# Reshaping an antibody interface against a UPF0225 protein

The target, UPF0225 protein EBB59_09600 from Gammaproteobacteria: MKAETCPCDRARAYADCCGRLHAGAPAADAEALMRSRYSAYVLGAEDYLRASWHPSTRPQGPLLEALTRLKWLRLKVLAHRRCDDDHAEVEFVARYLDNGRHRQLRENSRFRREAGRWYYVDGDIG

The starting antibody Fv: VH: QVQLVQSGAEVKKPGSSVKVSCKASGGTFSNSEIHWVRQAPGQGLEWMGGISVSLGTTDYNQRFKGRVTITADESTSTAYMELSSLRSEDTAVYYCARTMFDFWDFEYSEYWGQGTLVTVSS VL: DIVMTQTPLSLSVTPGQPASISCRSSQSLVNYFISPQRHWYLQKPGQSPQLLIYFASNRASGVPDRFSGSGSGTDFTLKISRVEAEDVGVYYCMQDFGNSATFGQGTKLEIK

A model of the two together, with the target as the first chain:
């Protein structure tokens, strides 16, 4: 069965994990949002990426250009820190292939909650 | 235990070619990237290029454009680097390095061969 | 052309003292997912190079915890909290920009 496991966590079904968030459910915390955004990158769900991006930092133009050649392998969440009720940080590592070569993205991502919903703001890439 | 064993030292004339082999043992060869790095006498390390064994895709340092060919033979667990149109400046020790990635625990392993001295003299 | 500048090129250290080696790339990251991959290597006298630190901050298997790596952007650093006699050799940084990779010039570490 295709796409049965969630991209963010191979031990969980997509429909019961990030798929709920992609279908409109609000993320319970910043880590859930971060995981759902990773899954959106893997699945090419650009509208979800744009909607979950805080308007103050949202990039102009296409979000997934140049990424279609990448093969995402695995996500590992390193830390989740709640700064206060409406601000949080999540640090993660994502491993991927580019032209058969193993690559890594490490980011400490910042999130803000507004009107009951979490949004990605920006991050520090390591 | 992972080991890389390279072919023996070679003496070559300018204008000729050399092909250095790198035989891997241990682990699953097809999950490897093989990189070639050279070191001229008294000098630092210089990356020449690499190959993804499973995909067969290669990348080369543009400094060597057209002179380096990297291949891998899964049936013998051996990678090769061929350098053509040799010059005296190509005198160096040539190393192969094997990188392996473990998806389950995010471990990255890298092993180096013993080096192969290639001497280019007229 | 990407240039990797290592500083210092030579380092003489009393055993038990710390050491720090820096590496600077002439070219920075150009987009979100084309991030430079950063490694550190040690070549002990008469030996092949060996991996010390991969992906900027991860110690390779068997590398003592006195070695650590850090950095972002164009700058990254290797630190040795307490230098031991077995640490002598030449240290190289390396940066991988997708389909090209470049080593720094090397830093020779000696015991004072």
């Amino acid at each position: 069965m295709k796409a049965e496991t969630c991209p963010c966590d191979r031990a969980r079904a997509y429909a019961d994990c990030c798929g709920r968030l992609h279908a409109g459910a609000p993320a319970a915390d910043a880590e859930a949002l971060m995981r759902s955004r990773y899954s959106a990158y893997v699945l090419g769900a650009e509208d979800y990426l744009r909607a979950s991006w805080h308007p103050s930092t949202r990039p102009q133009g296409p979000l997934l250009e140049a990424l279609t050649r990448l093969k995402w392998l695995r996500l590992k969440v390193l830390a989740h820190r709640r700064c206060d009720d409406d601000h949080a940080e999540v640090e993660f590592v994502a491993r991927y292939l580019d032209n058969g070569r193993h690559r890594q993205l490490r980011e400490n991502s910042r999130f803000r909650r507004e009107a009951g919903r979490w949004y990605y703001v920006d991050g520090d890439i390591g | 235990q992972v080991q890389l064993v390279q072919s023996g030292a070679e003496v070559k004339k300018p204008g000729s070619s050399v092909k250095v082999s790198c035989k891997a043992s241990g682990g699953t060869f097809s999950n490897s990237e093989i990189h070639w790095v050279r070191q001229a006498p008294g000098q630092g390390l210089e990356w020449m290029g690499g190959i993804s064994v499973s995909l067969g895709t290669t990348d080369y340092n543009q400094r060597f454009k057209g002179r380096v060919t990297i291949t891998a033979d899964e049936s013998t667990s051996t990678a090769y680097m061929e350098l053509s149109s040799l010059r005296s400046e190509d005198t160096a020790v040539y190393y192969c390095a094997r990188t392996m990635f473990d998806f389950w625990d995010f471990e990255y392993s890298e092993y180096w061969g013993q080096g192969t001295l290639v001497t280019v003299s007229s | 052309d990407i240039v990797m500048t290592q500083t210092p090129l030579s380092l003489s250290v009393t055993p038990g003292q710390p050491a720090s080696i820096s590496c600077r790339s002439s070219q920075s990251l150009v987009n979100y997912f084309i991030s430079p991959q950063r490694h550190w290597y040690l070549q002990k006298p008469g030996q092949s190079p060996q991996l010390l630190i991969y992906f900027a901050s991860n110690r390779a298997s068997g590398v003592p915890d006195r070695f650590s790596g850090s950095g972002s952007g164009t700058d990254f650093t290797l630190k040795i909290s307490r230098v031991e006699a077995e640490d002598v050799g030449v240290y190289y940084c390396m940066q991988d920009f997708g389909n090209s990779a470049t080593f720094g010039q090397g830093t020779k570490l000696e015991i004072k």

Residues are numbered sequentially along each chain. The site lay mostly on the target's strands and loops and was rich in arginine. Target Arg101 and Arg103 met acidic antibody side chains, while CDR-H2 touched the neighboring Asn99–Gly100 loop. CDR-H3 covered target Arg74, Lys76, Val93 and Arg95, and CDR-L1 reached a hydrophobic patch at target Tyr41 and Leu67.

All structures and effects on binding described here were predicted by computer, not measured at the bench. Each round altered the baseline, meaning the best design up to that point.

## Round 1

Heavy-chain Trp104Glu and Phe106Trp together scored level with the baseline and were not kept. The larger ring at 106 preserved the packing against target Arg74, Lys76, Val93 and Arg95. Glutamate at 104 gave up contact with target Arg10 and a backbone hydrogen bond to Arg74, and it formed no salt bridge despite its basic surroundings.

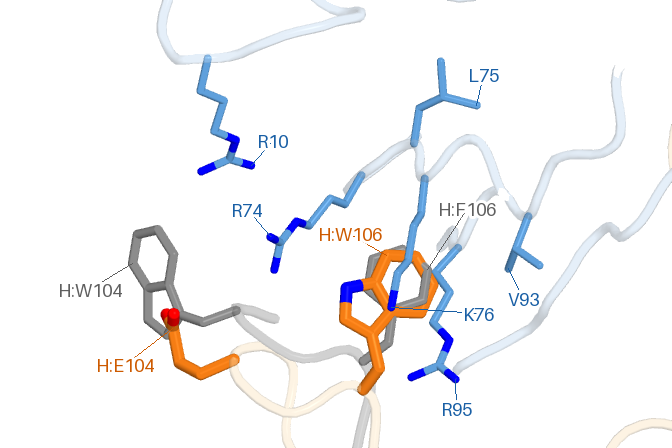
Heavy-chain Trp104Glu and Phe106Trp near target Arg10, Arg74 and Arg95, with old side chains gray, new ones orange and target residues blue. These views use one predicted model apiece and draw its polar contacts as dashes; the text counts only contacts that most of the models share.

## Round 2

Light-chain Phe33Ile and Phe55Leu left predicted affinity about the same, so the baseline stood. In a shifted pose, isoleucine still met target Tyr41 and Leu67 and reached Leu63, but lost Trp72, Leu105 and a backbone hydrogen bond to Tyr96. Leucine at 55 retained target Gln104 but not Arg95. New contacts, including a hydrogen bond from heavy-chain Asp59 to target Asn99, may have compensated.

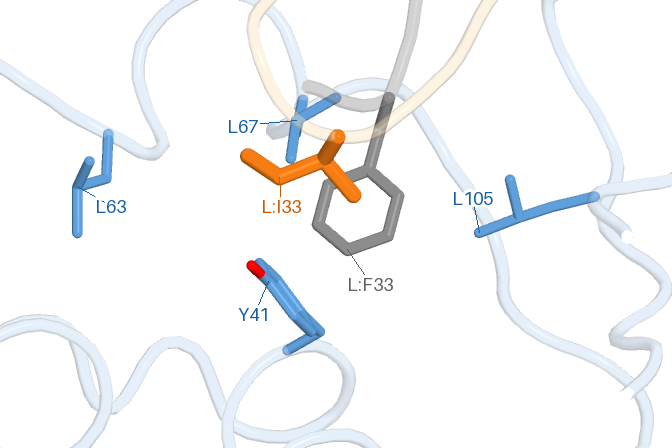
Light-chain Phe33Ile among target Tyr41, Leu63, Leu67 and Leu105, with the old binder overlaid on the new pose.

## Round 3

Light-chain Gln37Leu and Tyr54Trp scored far below the baseline and were discarded. The glutamine had rested against target Arg103 and hydrogen-bonded to the backbone of Gln104, whereas the framework tyrosine only grazed target Arg95. A leucine side chain cannot form that bond, which suggested one cause, but the variant could not be placed reliably and either change might have been responsible.

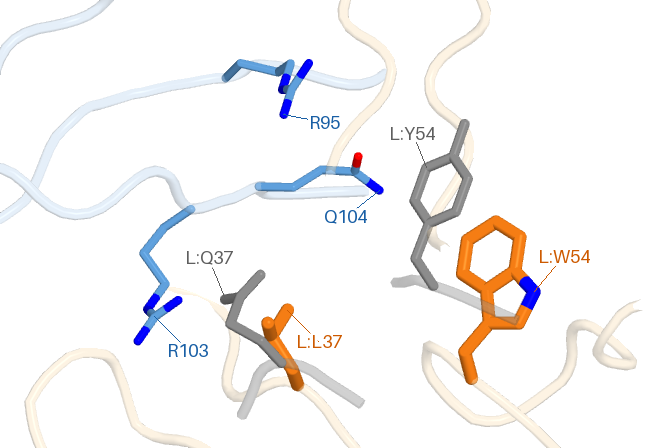
Light-chain Gln37Leu and Tyr54Trp beside target Arg95, Arg103 and Gln104.

## Round 4

Light-chain Asp96Trp and Gly98Glu were expected neither to help nor to hurt, and were dropped. Tryptophan replaced salt bridges to target Arg101 and Arg103 with packing against Arg103, and position 98 lost its backbone hydrogen bond to that residue. Aromatic rings can associate favorably with arginine, which perhaps offset the missing charge pairs.

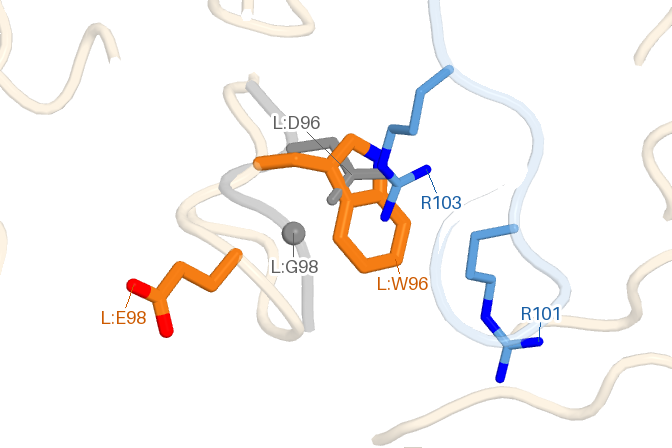
Light-chain Asp96Trp and Gly98Glu with target Arg101 and Arg103.

## Round 5

Heavy-chain Ser52Leu with light-chain Asp96Phe was expected to reduce affinity and was rejected. The serine had hydrogen-bonded to the backbone of target Gly100, and the aspartate had paired with Arg101 and Arg103. No dependable pose emerged. Since an aromatic residue had been tolerated at 96 in round 4, suspicion fell on the bulky, nonpolar leucine, although it was never tested alone.

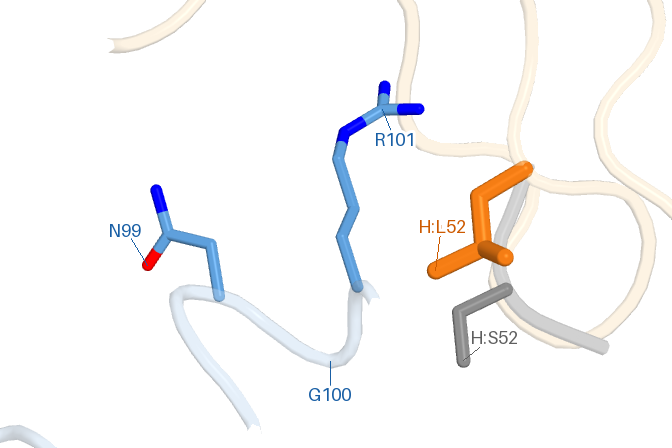
Heavy-chain Ser52Leu next to target Asn99, Gly100 and Arg101.

## Round 6

With heavy-chain His35Asp and light-chain Phe55Ser, the design scored on a par with the baseline, which remained in place. Aspartate turned a glancing contact with target Arg101 into a salt bridge, but heavy-chain Asp59 lost its own bridge to that arginine. Serine gave up the ring's packing against target Arg95 and Gln104. Gains and losses across the interface apparently balanced.

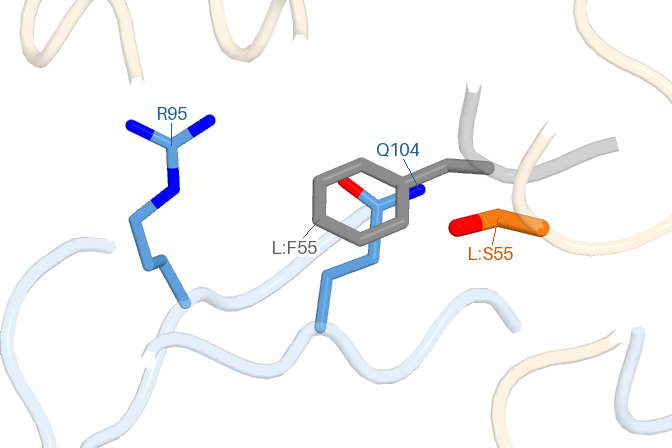
Light-chain Phe55Ser near target Arg95 and Gln104.

## Round 7

Heavy-chain Glu107Thr and light-chain Phe33Leu scored above the baseline, and both were carried forward. Neither residue at 107 made lasting contact with the target. Leucine at 33 kept the hydrophobic contacts with target Tyr41 and Leu67 while shedding those with Trp72, Tyr96 and Leu105. Elsewhere, heavy-chain Asp59 and the backbone of heavy-chain Thr58 gained hydrogen bonds to target Asn99. The antibody may have settled more comfortably, but the contacts did not clearly explain the gain or assign it to either change.

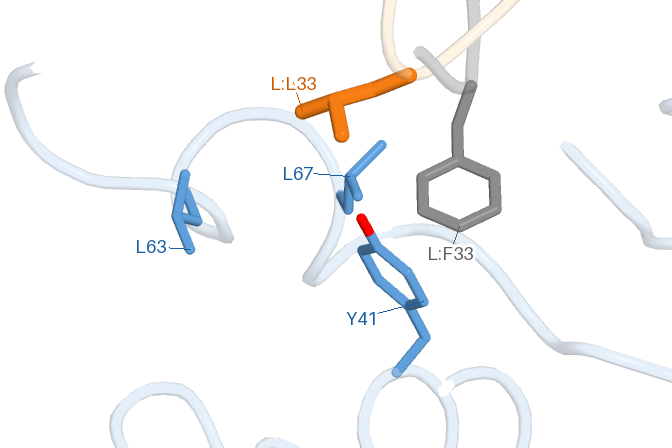
Light-chain Phe33Leu with target Tyr41, Leu63 and Leu67, the old binder superimposed on the new pose.

## Round 8

Light-chain Asp96Arg and Gly98Asp were expected to hurt binding severely and were set aside. Position 96 had formed salt bridges with target Arg101 and Arg103, and the glycine backbone had bonded to Arg101. The variant's placement was uncertain, but repulsion was a plausible cause: unlike the neutral tryptophan of round 4, arginine would bring positive charge into an already positive cluster. Replacing the glycine may also have contributed.

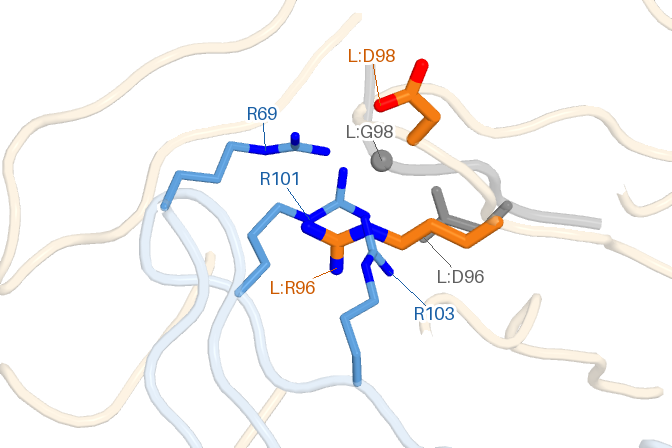
Light-chain Asp96Arg and Gly98Asp near target Arg69, Arg101 and Arg103, with the variant overlaid on the earlier pose.

## Round 9

The pairing of light-chain Leu33Arg and Phe55Met scored below the baseline and was not retained. Arginine still touched target Leu67 but lost Tyr41, and methionine kept target Gln104 but lost Arg95. A charged group probably suited the hydrophobic patch poorly, though removal of the ring at 55 could also have accounted for the decline.

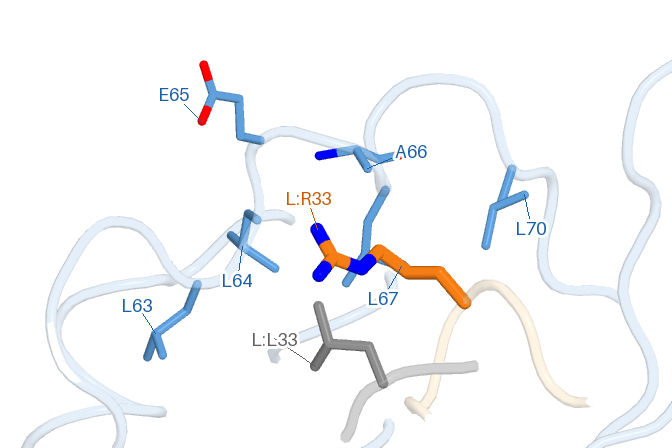
Light-chain Leu33Arg beside target Leu63, Leu67 and Leu70, with the old binder placed on the new pose.

## Round 10

Heavy-chain Tyr108Lys and light-chain Gln37Trp were expected to reduce affinity sharply, and neither was kept. The contacts offered little explanation. Position 108 had no persistent target partner before or after, and tryptophan preserved both the packing against target Arg103 and the bond to the Gln104 backbone. Strain from the larger ring or a disturbance within CDR-H3 remained possibilities.

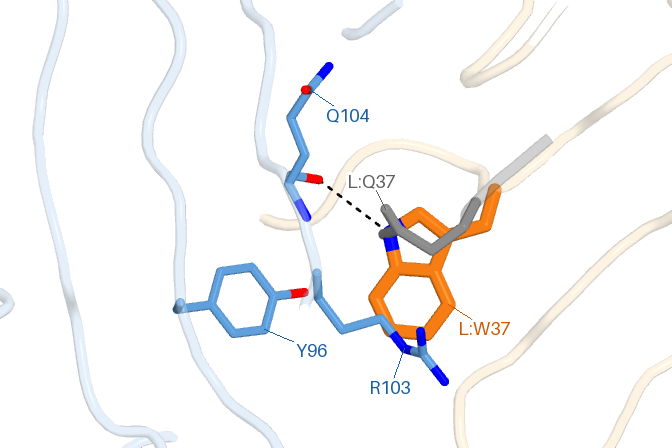
Light-chain Gln37Trp with target Tyr96, Arg103 and Gln104.

## Round 11

Light-chain Phe55Leu, made alone, scored below the baseline and was rejected. Leucine maintained contact with target Gln104 but not Arg95, suggesting that the flat ring was a better partner for the arginine. The backbone bond from heavy-chain Thr58 to target Asn99 also disappeared. The ring's value seemed to depend on context, since rounds 2 and 6 had removed it from the starting design, alongside other changes, at no net cost.

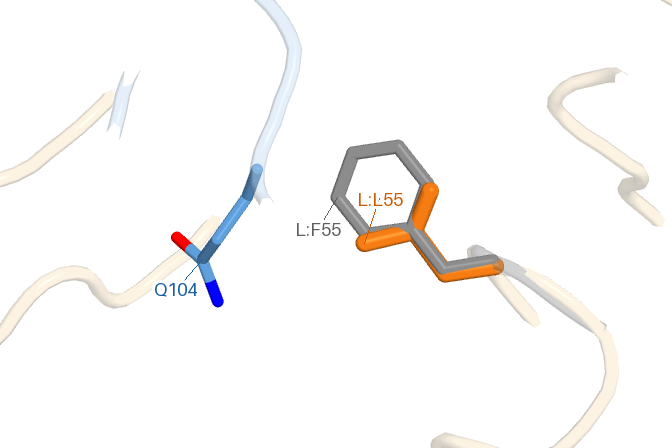
Light-chain Phe55Leu beside target Gln104, with the old binder aligned to the new pose.

## Round 12

Heavy-chain Phe103Ser and light-chain Asn58Glu made little difference to predicted affinity, and the baseline was retained. The phenylalanine had lain against target Leu73 and Arg74, which serine merely brushed. Position 58, previously in faint contact with target Gln104, gained a salt bridge to Arg106. Either that bridge repaid the lost packing or neither mattered much.

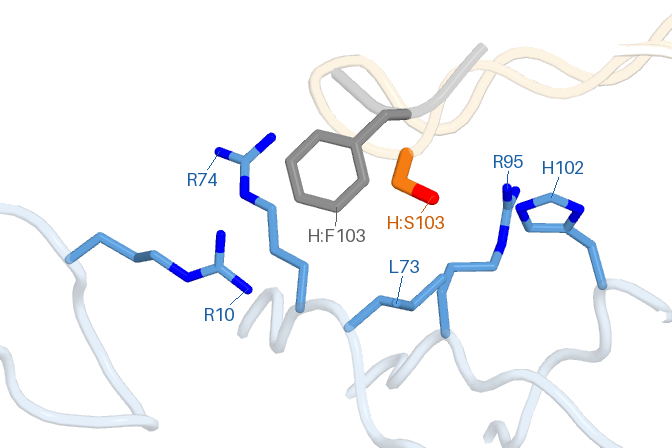
Heavy-chain Phe103Ser among target Leu73, Arg74, Arg95 and His102.

## Round 13

Heavy-chain Leu55Tyr and Phe103Asp were expected to enhance affinity, and both entered the baseline. Tyrosine kept the contact with target Gly100 and extended it to Leu97. Position 103 exchanged packing against target Leu73 and Arg74 for a backbone hydrogen bond to Arg74. Broader coverage by the tyrosine and negative charge near a basic surface were both plausible benefits, although the aspartate formed no salt bridge and the two effects could not be separated.

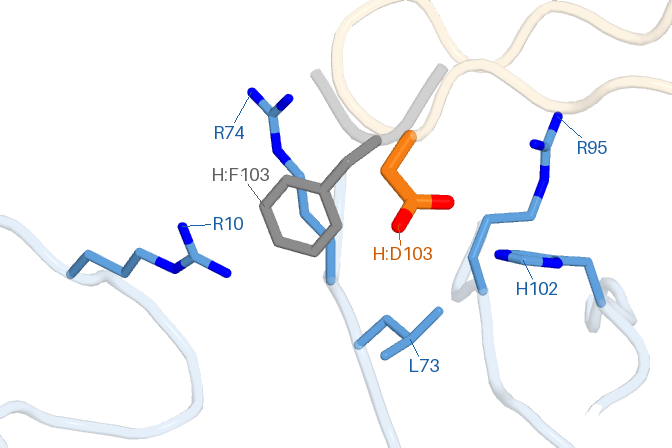
Heavy-chain Phe103Asp near target Leu73, Arg74, Arg95 and His102.

## Round 14

The single change light-chain Asp96Glu scored above the baseline and was adopted. Glutamate made the same salt bridges to target Arg101 and Arg103, with one more methylene of reach. Heavy-chain Glu33 regained a hydrogen bond to target His102, and light-chain Tyr32 and Phe55 picked up packing against target Ile125 and Arg95, respectively, although light-chain Gly98 lost its backbone bond to target Arg101. The longer acid may have held the arginines at a spacing that better suited the surrounding loops.

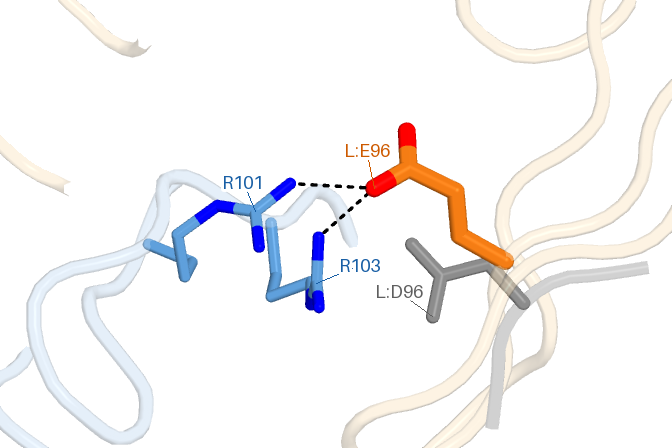
Light-chain Asp96Glu with target Arg101 and Arg103.

## Round 15

Light-chain Asn31Thr and Tyr32Asp were expected to hurt binding and were not adopted. Position 31 lost its marginal contact with target Ala66 and Leu67. The tyrosine had packed against target Ile125, which aspartate scarcely reached. A short, charged side chain was probably a poor partner for isoleucine, though the threonine may have shared the cost.

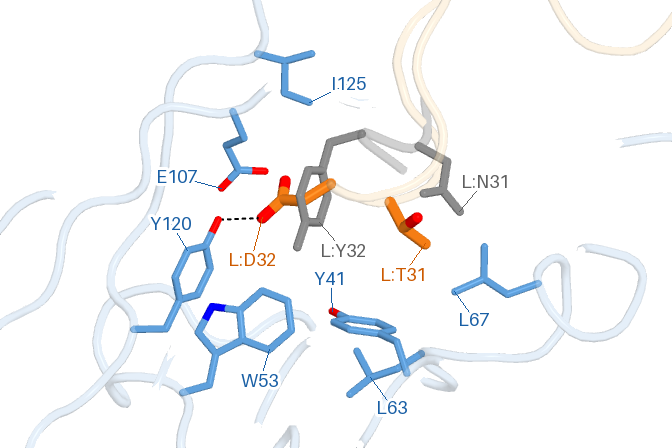
Light-chain Asn31Thr and Tyr32Asp near target Trp53, Leu67, Glu107 and Ile125.

## The final design

The best design came from round 14 and carried heavy-chain Leu55Tyr, Phe103Asp and Glu107Thr with light-chain Phe33Leu and Asp96Glu. It scored far above the start, and its interface was predicted with moderate confidence.

Its sequence: VH: QVQLVQSGAEVKKPGSSVKVSCKASGGTFSNSEIHWVRQAPGQGLEWMGGISVSYGTTDYNQRFKGRVTITADESTSTAYMELSSLRSEDTAVYYCARTMFDDWDFTYSEYWGQGTLVTVSS VL: DIVMTQTPLSLSVTPGQPASISCRSSQSLVNYLISPQRHWYLQKPGQSPQLLIYFASNRASGVPDRFSGSGSGTDFTLKISRVEAEDVGVYYCMQEFGNSATFGQGTKLEIK

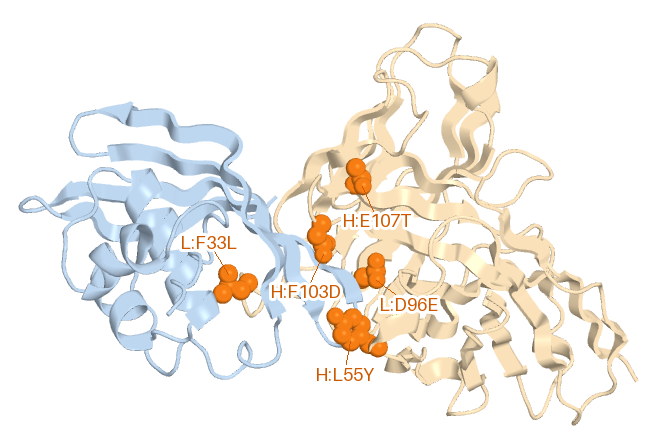
The final complex, with the target pale blue, the antibody pale orange and side chains that differ from the start shown as orange spheres.

## What this target wants from a binder

The predictions favored acidic side chains around target Arg101 and Arg103, supplied by heavy-chain Glu33 and Asp59 and by light-chain position 96. Glutamate at 96 was the only improvement traced to a single change. Adding acids at heavy-chain 35 or 104 or light-chain 58 brought no net gain in the pairs tested.

Around this charged center, the favored design used aromatic and hydrophobic packing. Heavy-chain Phe106 and light-chain Phe55 lay against target Arg95, heavy-chain Tyr55 against target Leu97, light-chain Tyr32 against target Ile125, and light-chain Leu33 against target Tyr41 and Leu67. The polar side chains of heavy-chain Ser52 and Thr57 and light-chain Gln37 hydrogen-bonded to the target backbone.

The predictions argued against trading the ring at light-chain 55 for leucine alone. More tentatively, because these changes came in pairs, they disfavored arginine at light-chain 33 or 96, aspartate at light-chain 32, leucine at heavy-chain 52, and hydrophobic replacements for light-chain Gln37.